Mutating a minibinder against heat shock protein HslJ

The target is HslJ from Hasllibacter halocynthiae: MRYLTLAVSMALAGCAATSEGETSLVGLWTVTEIGGAAPAGEEPAELGFAEDGALSGSTGCNRVLGTWVAEGGTLNIEQPGTTMRLCAPAAMEQERRFLDIVATVETWGVEDGVLVIAGPEGTIRAVR

The starting binder has 79 residues: QNYYNLSPKEILEILRKLLDELKEFEKEGKLDEEVIKVMKEFRQYQQAFRAHKVKDEELKEEWREILDEYYKVYKALNQ

The predicted pose of the binder on its target:
């Protein structure tokens, strides 16, 4: 009988990423713009923000790995890395732009269902 | 394996040397196992440089120049 009240407590203490801002970031986003350009190639570019702080995704060529922390409108991504596949030149140039932006990202926001992450190296836009 | 223990300046020096090797391969028109190994090594150091989150504008300019040249050479080698 008393375990019903404990279940509510567990939900409240569940995840460090449960702040209202962080909750709207969590999930898998399909990238629509990298540094002002639409993604090229047949493979989609993606960014995944897991509740446990894991970053996932794809540059359109390689899988993305790393960790993320967000607080309010700020976003910090640590040690963004990829697998080491060698793709066509356009895909590798896109991967460069993608990683340069992600590694230096400072802010995030969601507006009308569009995620925008931004920093000194540029902006990525994505939808879910 | 010690990519992350290097300073940003040391990483840029290594990237420049690897780029010079790739430019020589481009002149020869070779794309073999050795060239692929150098390309993958370049990307390991590239990753290490990004982890430093360098703010120094002179280092960032050198970084961009090295990468511009790398992707130009990459394109030429993969035609």
């Amino acid at each position: 009988m008393r375990y019903l009240t404990l279940a509510v407590s567990m939900a409240l203490a569940g995840c460090a990423a449960t702040s209202e801002g962080e909750t709207s970031l969590v999930g898998l986003w399909t990238v629509t713009e990298i540094g002002g350009a639409a993604p090229a190639g047949e493979e989609p570019a993606e960014l995944g923000f897991a509740e446990d702080g894991a970053l996932s995704g794809s540059t359109g060529c390689n899988r993305v790995l790393g960790t993320w922390v967000a607080e309010g409108g700020t976003l910090n991504i640590e040690q963004p890395g990829t697998t080491m596949r060698l793709c066509a030149p356009a895909a590798m140039e896109q991967e460069r732009r993608f990683l340069d932006i992600v590694a230096t990202v400072e802010t995030w926001g969601v507006e009308d269902g569009v995620l925008v992450i931004a920093g000194p190296e540029g902006t990525i836009r994505a939808v879910r | 394996q010690n990519y992350y223990n290097l300073s940003p300046k040391e990483i840029l020096e290594i990237l420049r040397k690897l780029l010079d090797e790739l430019k020589e391969f481009e002149k020869e028109g070779k794309l073999d196992e050795e060239v692929i190994k150098v390309m993958k090594e370049f990307r390991q150091y590239q990753q290490a440089f990004r982890a430093h989150k360098v703010k120094d504008e002179e280092l960032k300019e050198e970084w961009r120049e090295i990468l511009d040249e790398y992707y130009k050479v990459y394109k030429a080698l993969n035609q």

The site combines a target loop, running from Gln79 to Cys87, with a helical stretch from Pro89 to Thr104 and a short strand around Ile77. Target Met84, Leu86, Pro89 and Met92 offer nonpolar surface, while Glu93, Glu95, Arg96 and Asp100 supply charges. The binder's second helix lies along the loop, and its third faces the helical stretch.

All structures and binding effects here are computed rather than measured, and may be mistaken. Each variant is built on the current lead and compared with it, beginning with the starting design.

The first variant is Ile36Phe + Leu67Glu. Binder Ile36 rests against target Leu86, and binder Leu67 against target Arg96. The predicted effect is strongly negative. No reliable bound arrangement emerges, so there are no new contacts to read. Phenylalanine may be too bulky, or glutamate may sit poorly despite the arginine nearby, but the two effects cannot be separated.

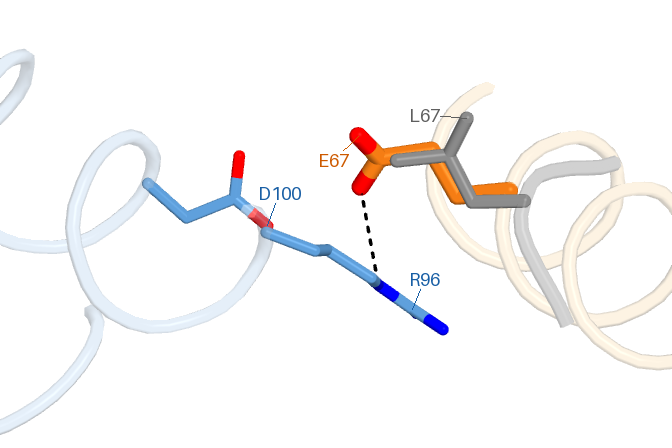
Binder Leu67Glu near target Arg96 and Asp100, with the old side chain gray, the new one orange and target residues blue. These views use one predicted model apiece and draw its polar contacts as dashes; the description keeps to bonds found in a majority of the models.

Met39Gln + Lys75Ile changes a methionine that touches target Leu86 and a lysine that touches target Pro89. Predicted binding is greatly reduced. Ile75 still meets the proline, but Gln39 only grazes the leucine, and binder Arg43 loses its hydrogen bond to the backbone of target Thr83. A polar amide is plausibly a poor partner for leucine, though either mutation could contribute.

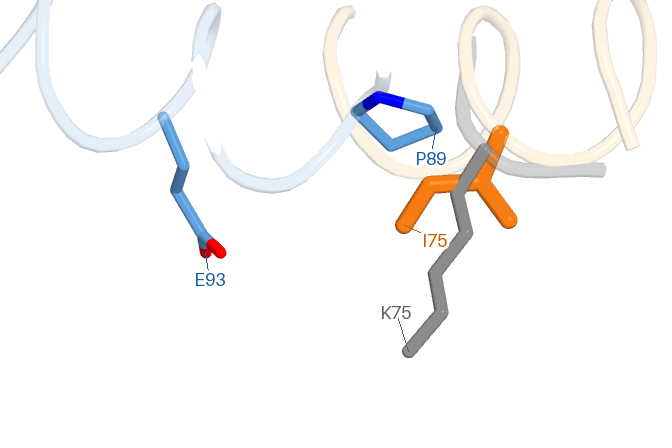
Binder Lys75Ile beside target Pro89 and Glu93.

Asp68Glu + Tyr71Phe alters the third helix, where Asp68 forms a salt bridge with target Arg96 and Tyr71 lies across target Met92, Glu93 and Arg96. The pair is computed to be highly unfavorable, and the binder cannot be placed with confidence. Even conservative changes may matter: an extra methylene can misplace a charge, and a missing hydroxyl leaves a ring less suited to polar surroundings.

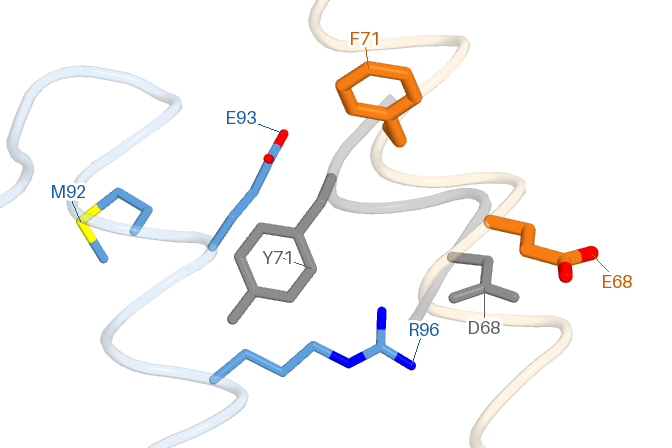
Binder Asp68Glu + Tyr71Phe, overlaid on the earlier design's pose, with target Met92, Glu93 and Arg96.

In Gln47Asn + Val73Thr, the original glutamine touches target Gly81 and hydrogen bonds to the backbone of Thr82, while the valine has no lasting target contact. The modelled interaction gets stronger, and this variant becomes the current lead. Asn47 hydrogen bonds to target Thr82, and binder Lys40 gains contact with target Met84. The shorter amide may fit the loop better, although Thr73, still without a steady partner, could help indirectly.

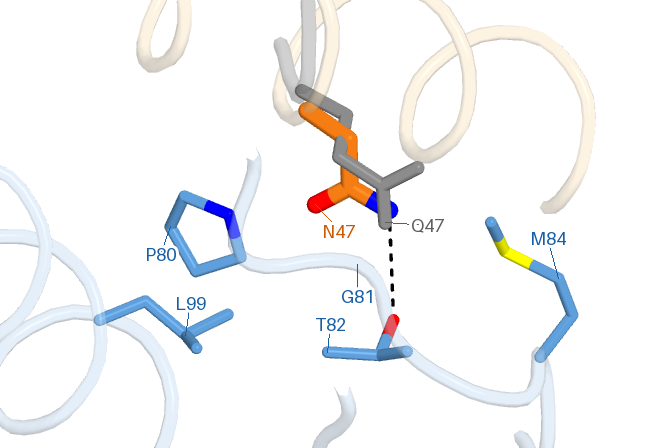
Binder Gln47Asn among target Pro80, Gly81, Thr82, Met84 and Leu99.

Next comes Lys53Val + Leu67Tyr. Lys53, in a binder loop, hydrogen bonds to target Asn76 and the backbones of Ile77 and Ala103; Leu67 leans on target Arg96. This variant is predicted to weaken binding sharply. Val53 merely brushes target Ala103 and Thr104. Tyr67 keeps the arginine contact and hydrogen bonds to target Glu93, but the binder shifts, losing its Asp68 salt bridge and the contacts of Ile36 with target Leu86 and Lys40 with target Met84. Valine's side chain cannot donate hydrogen bonds, so an anchor has probably been released.

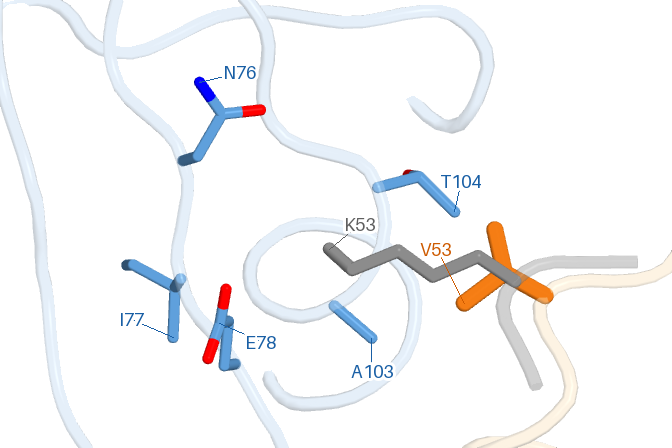
Binder Lys53Val with target Asn76, Ile77, Glu78, Ala103 and Thr104.

Lys53Tyr + Tyr74Ile replaces the same lysine along with a third-helix tyrosine that covers target Pro89 and Met92 and hydrogen bonds to the backbone of Cys87. The modelled interaction gets much weaker, with no dependable geometry to inspect. Both original side chains bond to target backbone, at opposite ends of the site, and disturbing them together may loosen the whole interface.

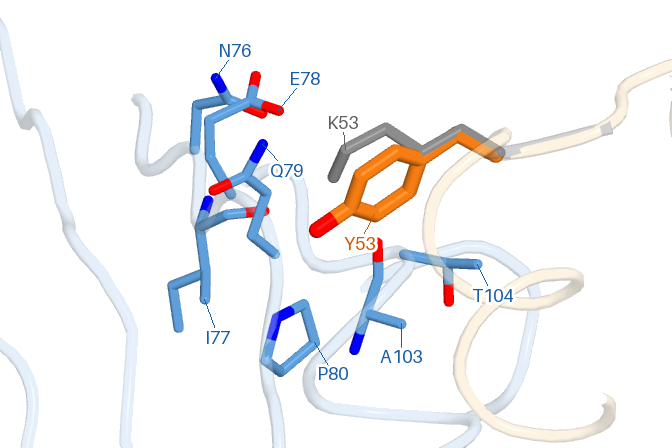
Binder Lys53Tyr, placed on the earlier design's pose, near target Asn76, Ile77, Gln79 and Ala103.

In Lys40Phe + Trp63Tyr, the second-helix lysine lies against target Met84 and Leu86, and the third-helix tryptophan just reaches target Asp100. The computed effect is very unfavorable. The binding mode is uncertain, so contacts offer no explanation. A rigid ring might fit less well than lysine's flexible chain, or the tryptophan might support the binder's own fold.

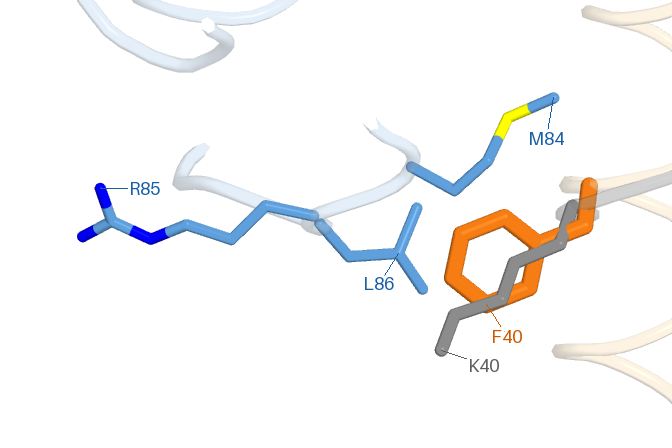
Binder Lys40Phe beside target Met84, Arg85 and Leu86.

Leu67Ser + Asn78Met exchanges the leucine on target Arg96 and an asparagine near the binder's end that now only skims target Pro89. Predicted binding is improved, and both mutations join the current lead. Ser67 lightly touches the arginine, and Met78 makes faint contact with target Cys87 and Pro89. Hydrogen bonds from binder Arg43 to target Thr82 and from binder Lys53 to target Asn76 disappear. These contacts do not explain the gain, though serine may leave Arg96 more room and methionine may suit the nonpolar edge.

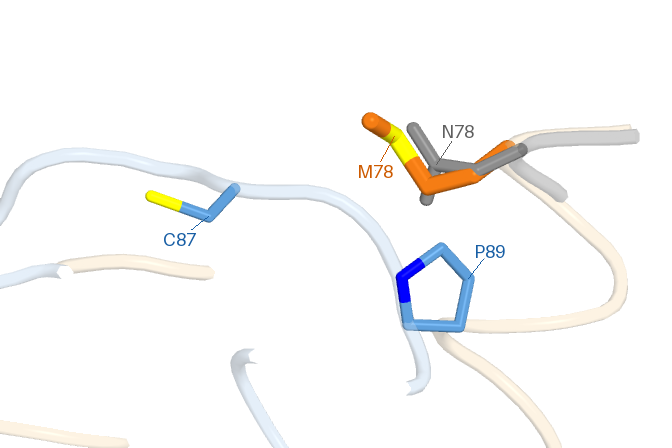
Binder Asn78Met next to target Cys87 and Pro89.

Tyr4Val + Arg50Met involves a loop tyrosine that grazes target Pro80 and Gly81, and a second-helix arginine that lies over target Leu99 and Ala103 while pairing with Asp100. The predicted effect is large and negative, leaving no trustworthy model of the complex. Methionine could mimic arginine's nonpolar stem but cannot form its salt bridge, a likely cost alongside any from losing the tyrosine.

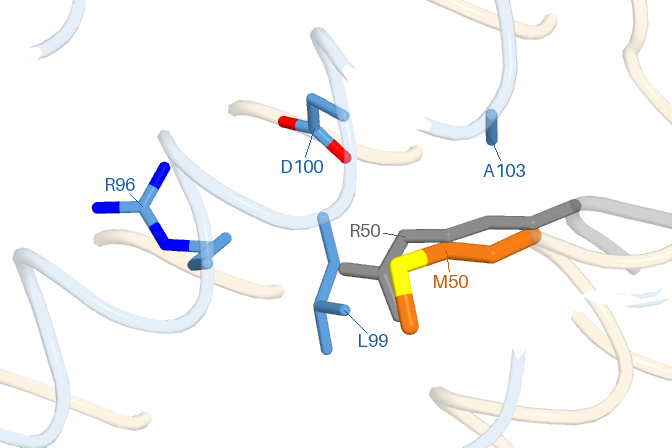
Binder Arg50Met with target Arg96, Leu99, Asp100 and Ala103.

Ile36Val + Arg50Lys trims the side chain on target Leu86 and swaps the partner of target Asp100 for another cation. Predicted binding is much reduced, and the binder's placement is unresolved. Lysine lacks arginine's reach and broad hydrogen-bonding head, so charge alone may be insufficient; the smaller valine may also give up useful packing.

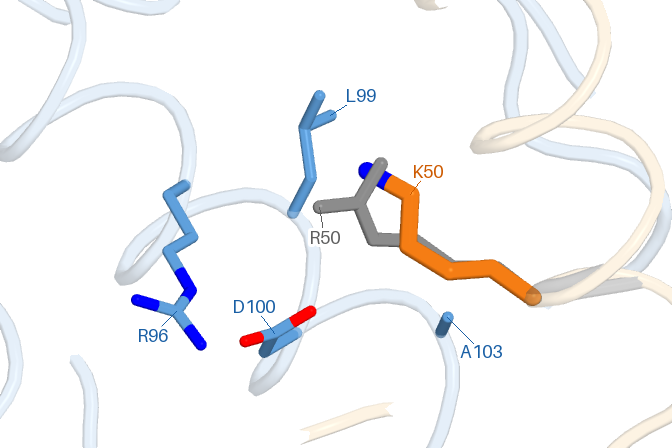
Binder Arg50Lys, superimposed on the earlier design's pose, facing target Arg96, Leu99, Asp100 and Ala103.

Arg50Lys + Ser67Glu makes the same swap opposite target Asp100 and replaces the serine that brushes target Arg96. This combination is computed to be strongly unfavorable, again without a convincing bound structure. The recurring losses suggest that binder Arg50 matters, but it is never changed alone, and Glu67 also appeared in an earlier unfavorable pair.

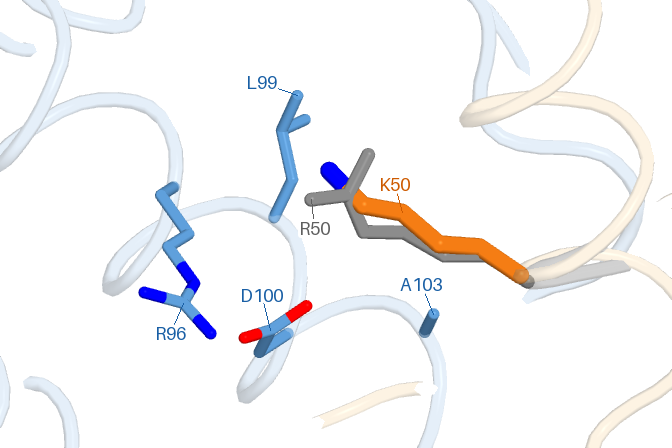
Target Arg96, Leu99, Asp100 and Ala103 around binder Arg50Lys, with this variant set on the earlier design's pose.

Arg43Tyr + Asp68Glu changes both contacting helices. Binder Arg43 rests on target Met84 and Met92, hydrogen bonds to the backbone of Arg85 and pairs with Glu95; binder Asp68 pairs with target Arg96. The modelled interaction becomes far weaker. Tyr43 retains the methionine contacts and hydrogen bonds to target Asn62 and Glu95, but Glu68 finds no steady partner, and binder Tyr71 trades target Arg96 for Pro89 and Glu93. The new neutral contacts apparently cannot make up for the lost salt bridges.

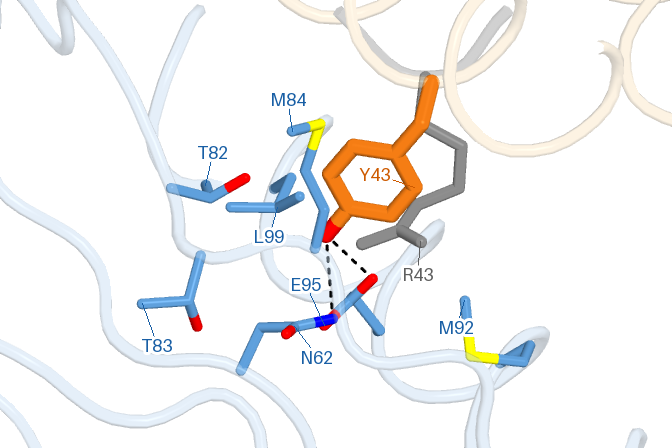
Binder Arg43Tyr among target Asn62, Thr82, Met84, Met92 and Glu95.

Leu31Phe + Arg43Met alters a loop leucine with no regular target contact and the arginine paired with target Glu95. It is predicted to weaken binding substantially. Phe31 stays unengaged, while Met43 preserves packing on target Met84 and Met92 without the salt bridge or backbone bond. Binder Asn47 also lets go of target Thr82. Gains elsewhere, including a salt bridge from binder Arg64 to target Glu121, do not compensate, suggesting that position 43 needs more than nonpolar bulk.

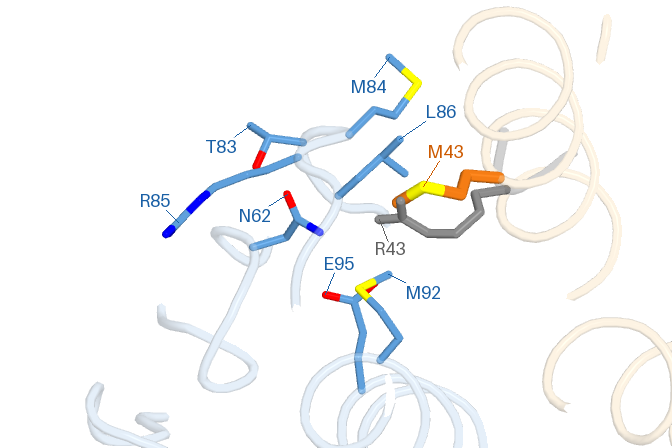
Binder Arg43Met near target Met84, Arg85, Met92 and Glu95.

In Tyr71Asp + Lys75Trp, the tyrosine being replaced touches target Met92 and Arg96, and the lysine touches target Pro89. Predicted binding is essentially unchanged, so the current lead stays. Asp71 forms a salt bridge with target Arg96, binder Ser67 settles against that arginine, and Trp75 covers the proline. A charge pair may substitute for aromatic packing here, or the two mutations may offset each other.

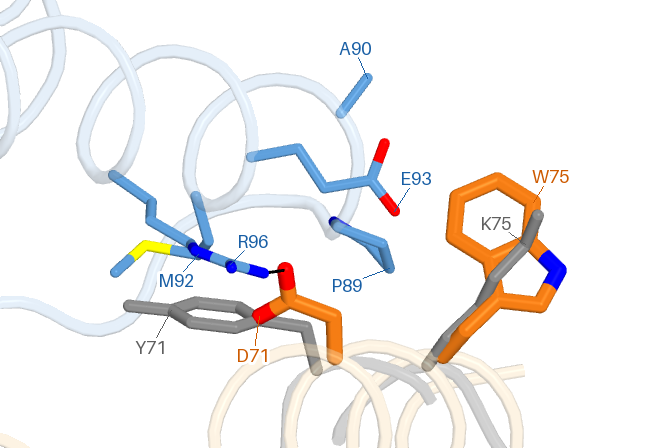
Binder Tyr71Asp + Lys75Trp opposite target Pro89, Ala90, Met92, Glu93 and Arg96.

Tyr74Val + Lys75Ser shrinks two neighbors of target Pro89, of which the tyrosine also contacts target Met92 and the Cys87 backbone. The predicted effect is markedly negative. Ser75 still touches the proline, but Val74 keeps only the methionine contact. Binder Lys40, Arg43 and Asn47 lose their respective contacts with target Leu86, Met92 and Thr82. Valine lacks tyrosine's reach and hydroxyl, which may leave the target loop less firmly held.

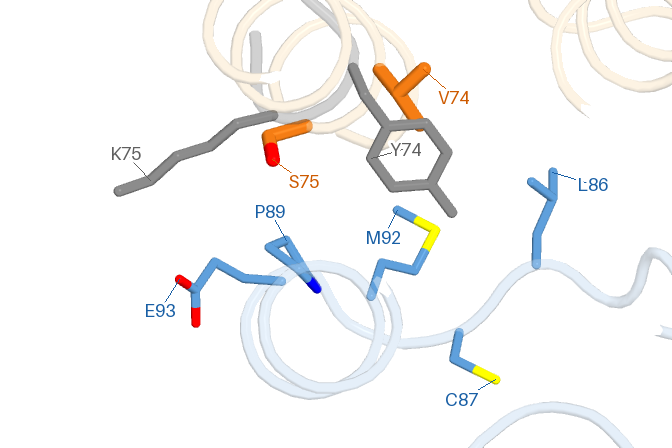
Binder Tyr74Val + Lys75Ser with target Leu86, Cys87, Pro89, Met92 and Glu93.

Arg43Met + Tyr74Arg replaces the partner of target Glu95 and the tyrosine bonded to target Cys87. Predicted binding is reduced, though less severely than with the other Arg43Met variant. Met43 lies against target Met84, Leu86 and Met92. Arg74 touches the latter two and preserves the Cys87 backbone bond. A long donor may therefore serve at position 74, with the missing salt bridge at 43 the likelier cost.

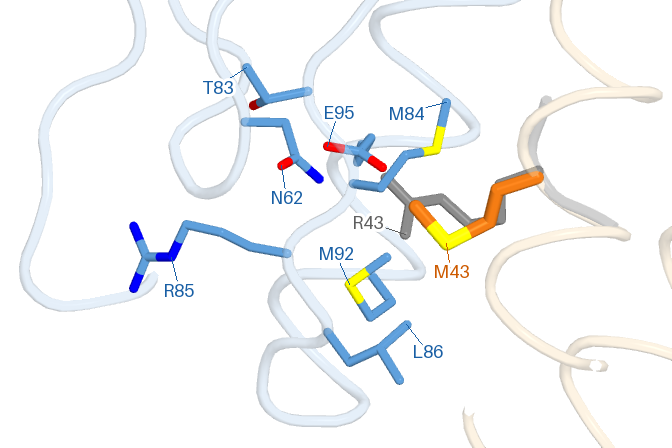
Binder Arg43Met beside target Met84, Leu86, Met92 and Glu95.

The best design overall carries Gln47Asn + Val73Thr + Leu67Ser + Asn78Met. Its predicted binding is greatly improved over the start, and its interface is modelled with confidence.

Its sequence is: QNYYNLSPKEILEILRKLLDELKEFEKEGKLDEEVIKVMKEFRQYQNAFRAHKVKDEELKEEWREISDEYYKTYKALMQ

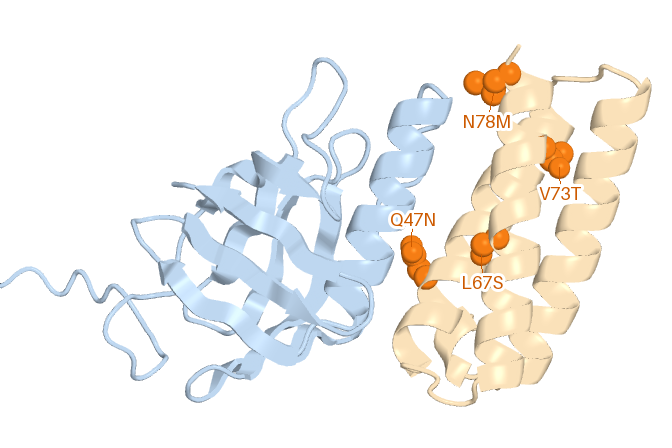
The whole final complex, with the target pale blue, the binder pale orange and side chains that differ from the start as orange spheres.

Against this target, the predictions favor long side chains that combine packing with a polar tip. On the binder, these are Arg43 across target Met84 and Met92 to Glu95, Arg50 across target Leu99 and Ala103 to Asp100, and Tyr74 across target Pro89 and Met92 to the Cys87 backbone. They also favor keeping binder Lys53 as a donor to the target backbone and the short acid Asp68 opposite target Arg96. Binder Ile36, Met39 and the stem of Lys40 provide nonpolar cover for target Leu86.

The preferred design has a short amide at binder position 47, serine at 67, threonine at 73 and methionine at 78, while positions 71 and 75 accept aspartate and tryptophan together. Because every mutation came in a pair, individual preferences remain inferences. With that limit, the predictions argue against replacing either anchoring arginine or Lys53, lengthening Asp68, putting glutamate or tyrosine at 67, or leaving a short, branched nonpolar side chain at 74.